Variants of an antibody Fv against 5-nitrosalicylic acid 1,2-dioxygenase

The starting design was a 234-residue antibody Fv that sat on a loop-rich face of bacterial 5-nitrosalicylic acid 1,2-dioxygenase. Every structure and change in binding described here was computed, not measured.

Target sequence: MMEQPVYSAQAMEAARKDEAWGSLRWLASGRIGNAEGLTLGRVLIRKGAENPRHCHPNCEELLYLMRGRLEHTLGDETYTLEAGDTLRIPKGVFHNARSTGDEDADMIVAYDSADRQFVLEQP

Starting design: VH: QVQLVQSGAEVKKPGASVKVSCKASGYTFAGDPINWVRQAPRQGLEWMGMIAPLFGKTRYAQKFKDRVTMTRDTSTSTVYMELSSLRSEDTAVYYCARSHEPVGSFTTLPYWGQGTLVTVSS VL: DIVMTQTPLSLSVTPGQPASISCRSSESLDKGPPLPKLYWYLHKPGQPPQLLIYLVSNRFSGVPDRFSGSGSGTDFTLKISRVEAEDVGVYYCMQGTEYPVTFGGGTKVEIK

Here is the predicted structure of the unmutated complex.
Amino acid sequence: MMEQPVYSAQAMEAARKDEAWGSLRWLASGRIGNAEGLTLGRVLIRKGAENPRHCHPNCEELLYLMRGRLEHTLGDETYTLEAGDTLRIPKGVFHNARSTGDEDADMIVAYDSADRQFVLEQP
Amino acid sequence: QVQLVQSGAEVKKPGASVKVSCKASGYTFAGDPINWVRQAPRQGLEWMGMIAPLFGKTRYAQKFKDRVTMTRDTSTSTVYMELSSLRSEDTAVYYCARSHEPVGSFTTLPYWGQGTLVTVSS
Amino acid sequence: DIVMTQTPLSLSVTPGQPASISCRSSESLDKGPPLPKLYWYLHKPGQPPQLLIYLVSNRFSGVPDRFSGSGSGTDFTLKISRVEAEDVGVYYCMQGTEYPVTFGGGTKVEIK
């Protein structure tokens, strides 16, 4: 019996993760059981908030900003993203994003692993 | 706060089945797999399998695959582990455990239920 | 299955002194990702296991910095720089690199 290949936006809401700074919706990953090689997510960062500084040792990240504005760190550098911009985050590089626009920042993120590793930066 | 609350202790006879529940709260139930781990008296920890609750996908340790069934009920945020054809060596404390994004990988298990003692005796 | 072997089986430590626990896997855990899926837990009587260290060397939130993990390949170590009374319990390593997930046999740490 073939698995269902269409994962409705309504079904995905059950897996939404709320954080103090925003929310994560994993649309496909090994964690939720619907991907074997990739992770796809939708991330919201609330106006004025930022996520913790972290890295993904095992995978590259592509970030596409749909709405809002980010000040995004990569290592020791900071880059400004406007809606429509794409950012590449190399594996192992510590990074985070601060939502600096007039509305929540809303983005699509993609990773080349179904089990992306997450490591918080430590002092 | 993330919490996993398990059903109470059970006493079973050999050959029976047991169904242990694990109710999740304080986080998104469907976002991460829930694992089952047991500890027999004076023994170490033994992984039995896991369930990804959103779509019900399971993976079982080979040792248990013919006797274990893991299911979920998303409406009550609860997973179940049912172990059949019980033997005395199945006497153990059974734990549910899960990951929570964004920590580590999905085998990273920071959150554990309180444990459920299952005693199998005649 | 990957067998995880811990040494020593028990430790008796004077408060304030360091402790070191070794975990050896039957196969290399350096498979694919740069961080092996190697974890350390503390299991205290009457409580569920507590995660201390994830992905070899990363402290979980709220874990004191006296705990540190290191290692690669088949050899991994948990160190406690200064053992305190609250550190008493059984320590387990765990690998998630290959299914089934497997644990070490445990190391009991006591205060003398």

Numbering runs sequentially along each chain and follows no antibody scheme. Heavy Asp32 in CDR-H1 formed salt bridges with target Lys17 and Arg31, while heavy Leu54 and Phe55 in CDR-H2 covered a patch around target Tyr7, Met12 and Ile32. In CDR-H3, heavy Glu101 paired with target Arg31 and Arg116, and heavy Gly104 made a backbone-to-backbone hydrogen bond with target Phe118. The light chain met target Pro57, Asn58, Asp115 and Gln117. Each candidate was built on, and compared with, the best design so far, called the baseline.

1. Light Pro34 to Gly was predicted to be a large improvement on the starting design, and became the baseline. The proline in CDR-L1 had rested against target Pro57 and Asn58, whereas glycine only grazed these and target Gln117. The contacts do not explain the gain, though a freer backbone may have let the loop settle more comfortably.

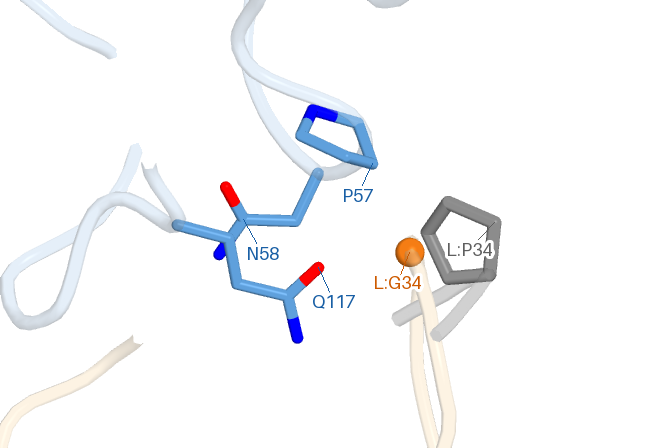
Light Pro34 to Gly, with the old side chain in gray, the new residue in orange, and target Pro57, Asn58 and Gln117 in blue. Throughout, dashed lines are the polar contacts of just the one model drawn; the text goes by what most predictions agree on, which may be fewer bonds.

2. Introducing heavy Pro33 to Met kept the predicted affinity about the same, and the baseline stood. Both residues lay against target Arg31, and heavy Ala52 picked up a contact with target Ile32. The longer, more flexible side chain found no new partner and apparently did the same job as the ring.

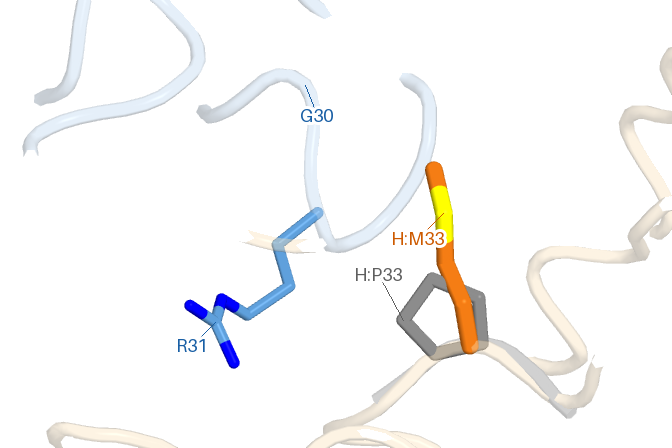
Heavy Pro33 to Met beside target Gly30 and Arg31.

3. With heavy His100 to Asp, modelled binding persisted essentially unchanged, so histidine stayed. It had only brushed target Arg31, while aspartate formed a salt bridge with target Lys17. Heavy Lys57 also paired with target Glu36. Surface ion pairs often do little more than repay the cost of shedding water, which may be why these brought no clear benefit.

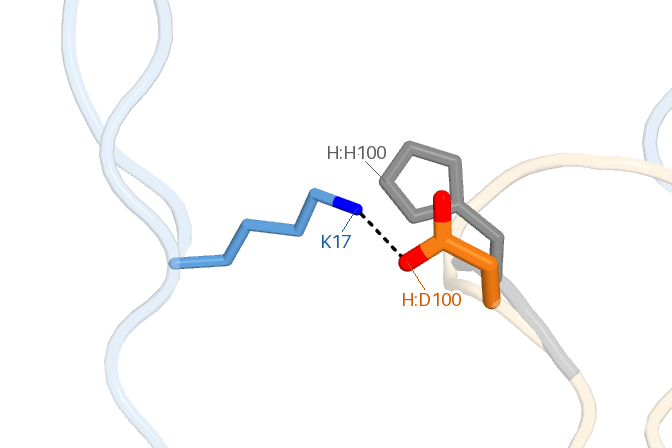
Heavy His100 to Asp beside target Lys17.

4. Heavy Glu101 to Asp gave no real predicted change from the baseline and was not kept. The shorter acid preserved the packing against target Lys17, Trp26 and Arg31 and the salt bridges to target Arg31 and Arg116. It added hydrogen bonds to target Trp26 and, through its backbone, target Lys17. This basic site seemed to accept a carboxylate at either reach.

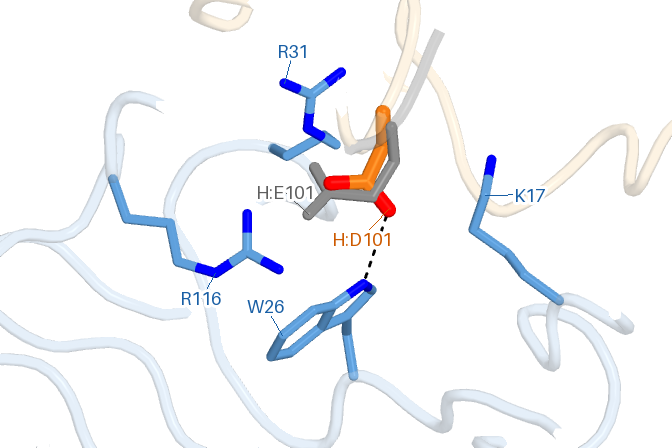
Heavy Glu101 to Asp among target Lys17, Trp26, Arg31 and Arg116.

5. Introducing heavy Phe106 to Ile together with light Asn58 to Tyr raised the predicted affinity, and both entered the baseline. Isoleucine gave up the ring's contact with target Gly30 but still lay against target Arg31 and Asp115, keeping its backbone hydrogen bond to the latter. Tyrosine touched target Val119 as asparagine had, perhaps offering the valine a broader nonpolar face. A salt bridge also appeared between heavy Lys57 and target Glu36. Neither mutation was tried alone, so the gain belongs to the pair.

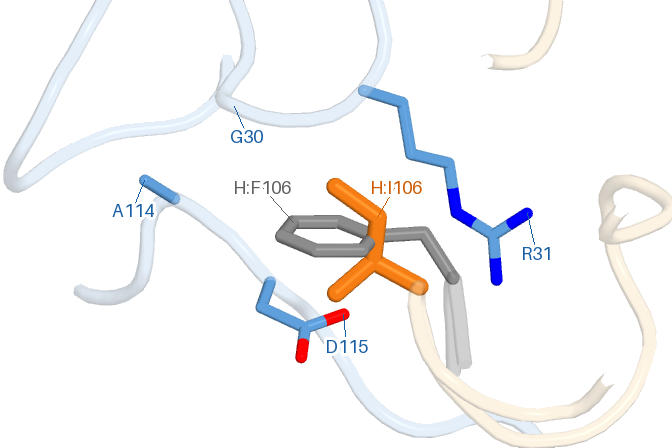
Heavy Phe106 to Ile with target Gly30, Arg31, Ala114 and Asp115.

6. For heavy Leu54 to Phe, computed binding stayed level with the baseline, and leucine remained. The ring kept leucine's contacts with target Met12 and Ile32 and also reached target Ala14. Among other shifts, neighbouring heavy Phe55 left target Met12 and met target Ile32 and Gly33. The extra bulk seemed to redistribute the hydrophobic packing without improving it.

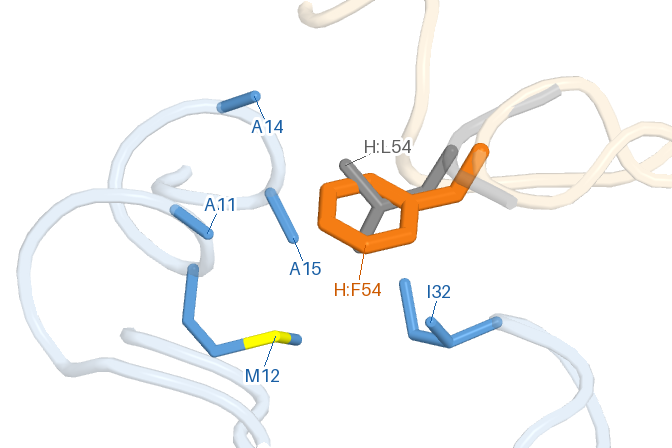
Heavy Leu54 to Phe with target Ala11, Met12, Ala14, Ala15 and Ile32.

7. Heavy Val103 to Asp amounted to no appreciable change in predicted binding and was set aside. Valine had made only glancing contact with target Arg31 and Phe118, and aspartate merely skimmed the latter. The salt bridge from heavy Lys57 to target Glu36 was lost. A side chain so little engaged could evidently go from nonpolar to charged at little cost.

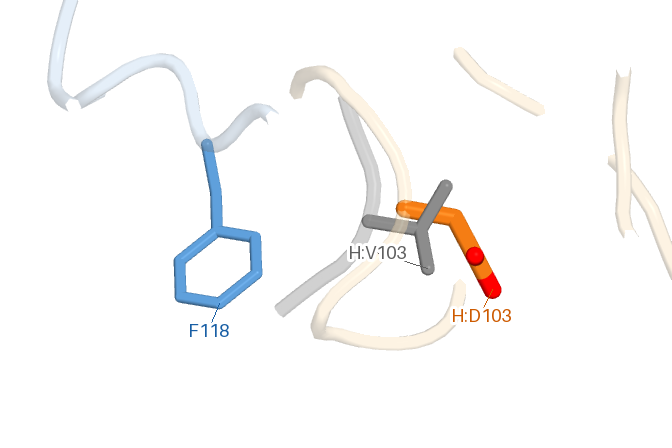
Heavy Val103 to Asp near target Phe118.

8. Introducing light Lys37 to Glu left the expected affinity about where it was, and lysine was retained. The reversal replaced a salt bridge to target Asp115 with a close approach of like charges. However, glutamate hydrogen-bonded to target Gln117, the backbone of light Pro33 bonded to target Lys91, and heavy Thr28 met target Arg16. These additions may have offset the repulsion, or the original bridge may have been worth little.

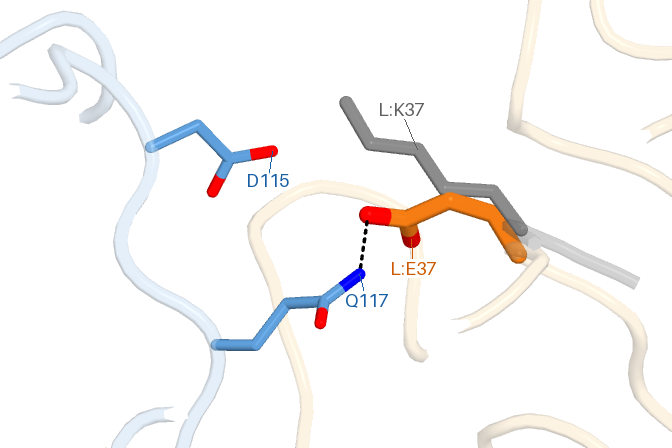
Light Lys37 to Glu beside target Asp115 and Gln117.

9. With heavy Gly104 to Leu, predicted binding deteriorated sharply, and the baseline kept its glycine. The main-chain hydrogen bond with target Phe118 disappeared, and the leucine backbone bonded to target Arg31 instead. Heavy Ser105 lost its own backbone bond to that arginine, and heavy Glu101 its packing against target Lys17. New contacts, including heavy Val103 against target Phe118, did not compensate. Glycine probably permitted a loop shape that a bulky residue could not adopt.

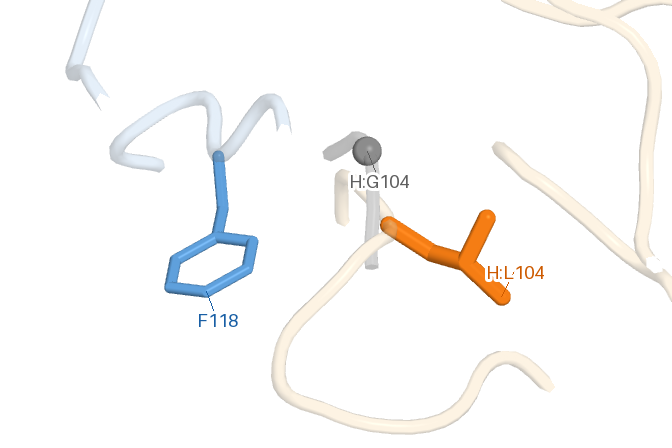
Heavy Gly104 to Leu near target Phe118.

10. Heavy Gly31 to Phe was computed to be about equal to the baseline and was not carried forward. Where glycine had scarcely reached the target, the ring lay against target Ala15, Arg16, Lys17, Leu24 and Trp26. Meanwhile heavy Asp32 lost its salt bridge to target Lys17, heavy Lys57 its bridge to target Glu36, and heavy Ala30 its contact with target Ala15. The gains and losses plausibly cancelled.

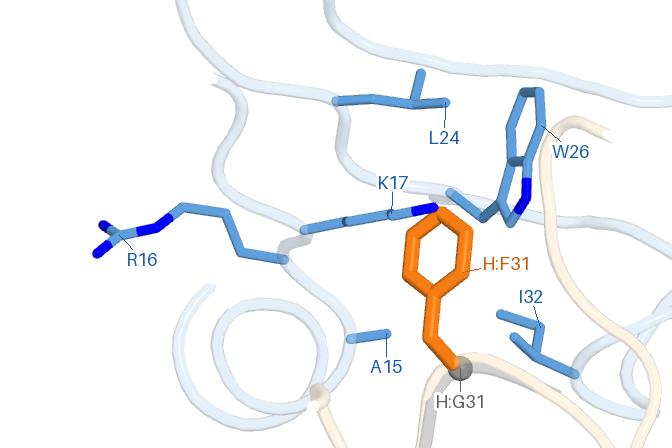
Heavy Gly31 to Phe with target Ala15, Arg16, Lys17, Leu24 and Trp26.

11. Introducing heavy Gly104 to Thr along with light Leu35 to Thr greatly lowered the predicted affinity, and neither was kept. Heavy Thr104 traded the backbone bond with target Phe118 for one to target Arg31, just as leucine had. Light Thr35 retained its backbone bond to target Gln117 but lost the packing against target Pro57. The parallel with candidate 9 suggests that losing the glycine mattered, although the light-chain mutation's share cannot be separated out.

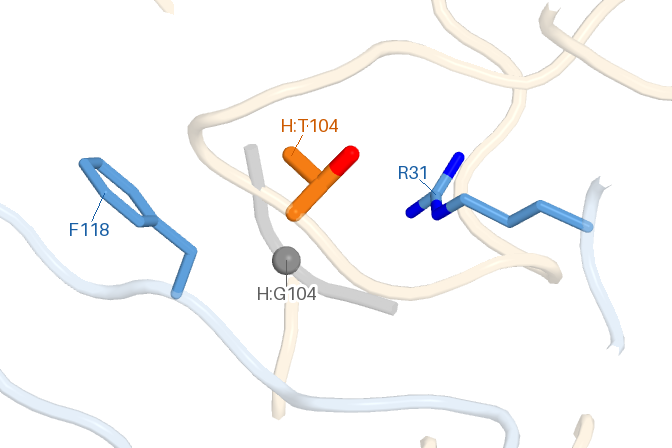
Heavy Gly104 to Thr with target Arg31 and Phe118.

12. For heavy Pro102 to Tyr, modelled binding improved, and this candidate became the baseline. Proline had contacted only target Phe118. Tyrosine kept that contact, extended to target Leu24 and Glu19, and hydrogen-bonded to the glutamate. An aromatic ring with a polar tip appeared well suited to this mixed surface. The surroundings shifted too: heavy Tyr27 bonded to target Lys17 and the heavy His100 backbone to target Arg31, while heavy Glu101 let go of that arginine.

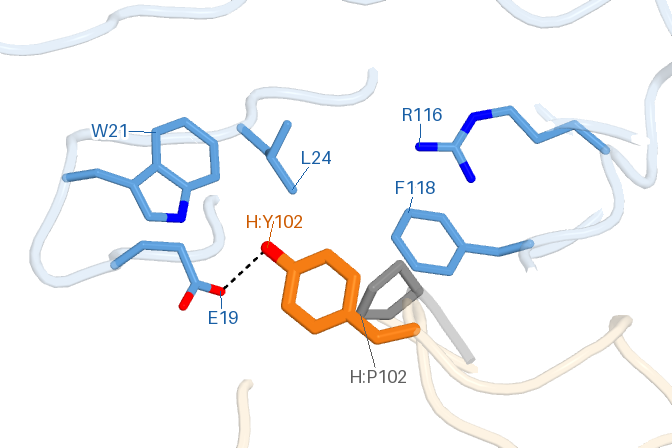
Heavy Pro102 to Tyr among target Glu19, Trp21, Leu24, Arg116 and Phe118.

13. Heavy Glu101 to Lys combined with heavy Tyr102 to Met was a predicted regression, so the baseline held. Lysine still packed near target Trp26 and bonded to the backbone of target Ala15, but it forfeited the salt bridges to target Lys17 and Arg116. Methionine touched target Glu19, Trp21, Pro52 and Phe118 without tyrosine's hydrogen bond. A positive charge among basic residues, the missing hydroxyl, or both could account for the decline.

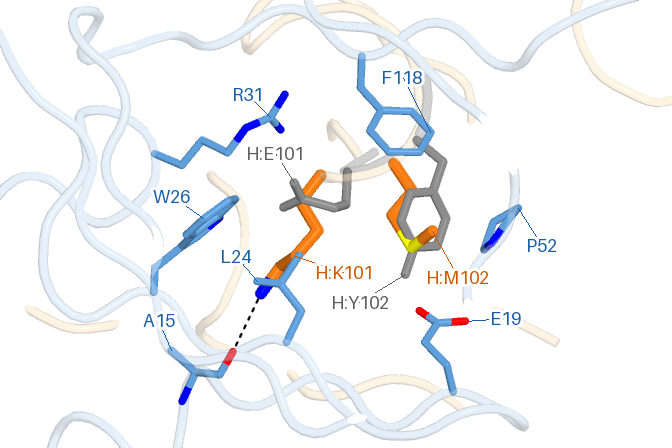
Heavy Glu101 to Lys and heavy Tyr102 to Met with target Ala15, Glu19, Leu24, Trp26, Arg31, Pro52 and Phe118.

14. Introducing heavy Phe55 to Gln roughly preserved the computed affinity, and phenylalanine stayed. Glutamine held on to target Tyr7 but lost the ring's contacts with target Met12 and Asn34, and heavy Leu54 slipped off target Ala15. The aromatic packing here apparently contributed less than its extent suggested.

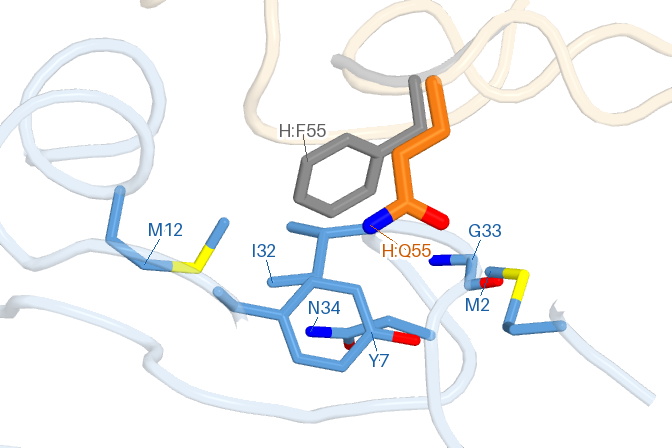
Heavy Phe55 to Gln near target Tyr7, Met12, Ile32, Gly33 and Asn34.

15. With heavy Lys57 to Leu, predicted binding remained much the same, and the mutation was not adopted. Both side chains rested on target Gly33, while heavy Phe55 lost touch with target Met12. The positive charge seemed dispensable, in keeping with a salt bridge to target Glu36 that had come and gone in earlier candidates without tracking their outcomes.

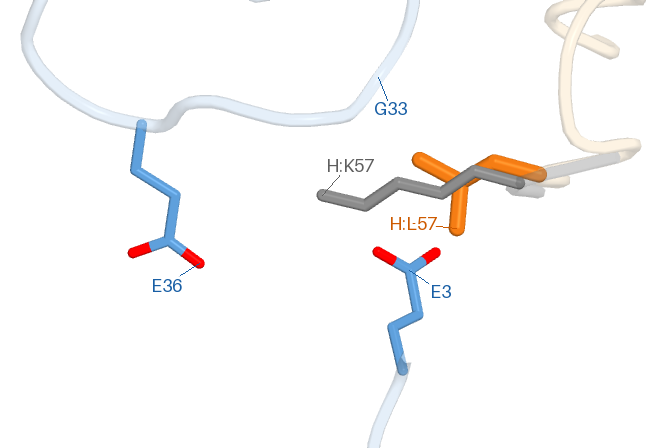
Heavy Lys57 to Leu near target Glu3, Gly33 and Glu36.

Candidate 12 ranked best overall, carrying light Pro34 to Gly, light Asn58 to Tyr, heavy Pro102 to Tyr and heavy Phe106 to Ile. It was predicted to bind far better than the starting design, and its interface was modelled with confidence.

Final design: VH: QVQLVQSGAEVKKPGASVKVSCKASGYTFAGDPINWVRQAPRQGLEWMGMIAPLFGKTRYAQKFKDRVTMTRDTSTSTVYMELSSLRSEDTAVYYCARSHEYVGSITTLPYWGQGTLVTVSS VL: DIVMTQTPLSLSVTPGQPASISCRSSESLDKGPGLPKLYWYLHKPGQPPQLLIYLVSYRFSGVPDRFSGSGSGTDFTLKISRVEAEDVGVYYCMQGTEYPVTFGGGTKVEIK

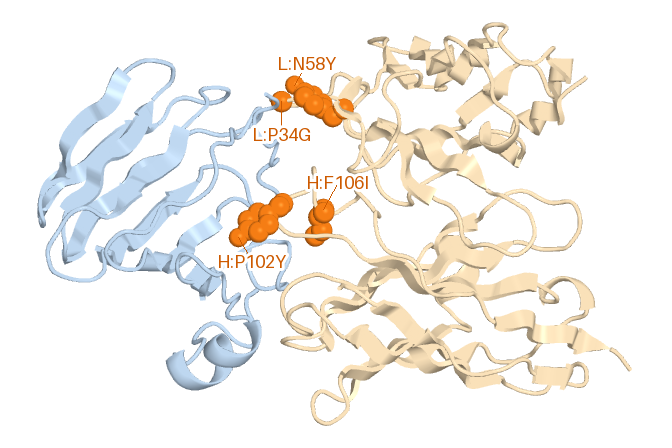
The whole final complex, with the target in pale blue, the binder in pale orange and the side chains that differ from the start as orange spheres.

For this target, the predictions favored a CDR-H3 with glycine at heavy 104, bonded to the backbone of target Phe118, and tyrosine at heavy 102, spanning target Glu19, Leu24 and Phe118. Either acid served at heavy 101, facing the target's basic cluster of Lys17, Arg31 and Arg116. They also favored glycine over proline at light 34 and, as a pair, isoleucine at heavy 106 with tyrosine at light 58. Heavy 31, 33, 54, 55, 57, 100 and 103 and light 37 each tolerated the one replacement tried, and extra packing or salt bridges there brought no clear predicted gain. The changes to avoid were a larger residue at heavy 104, above all, and the combined loss of the acid at heavy 101 and the tyrosine at heavy 102.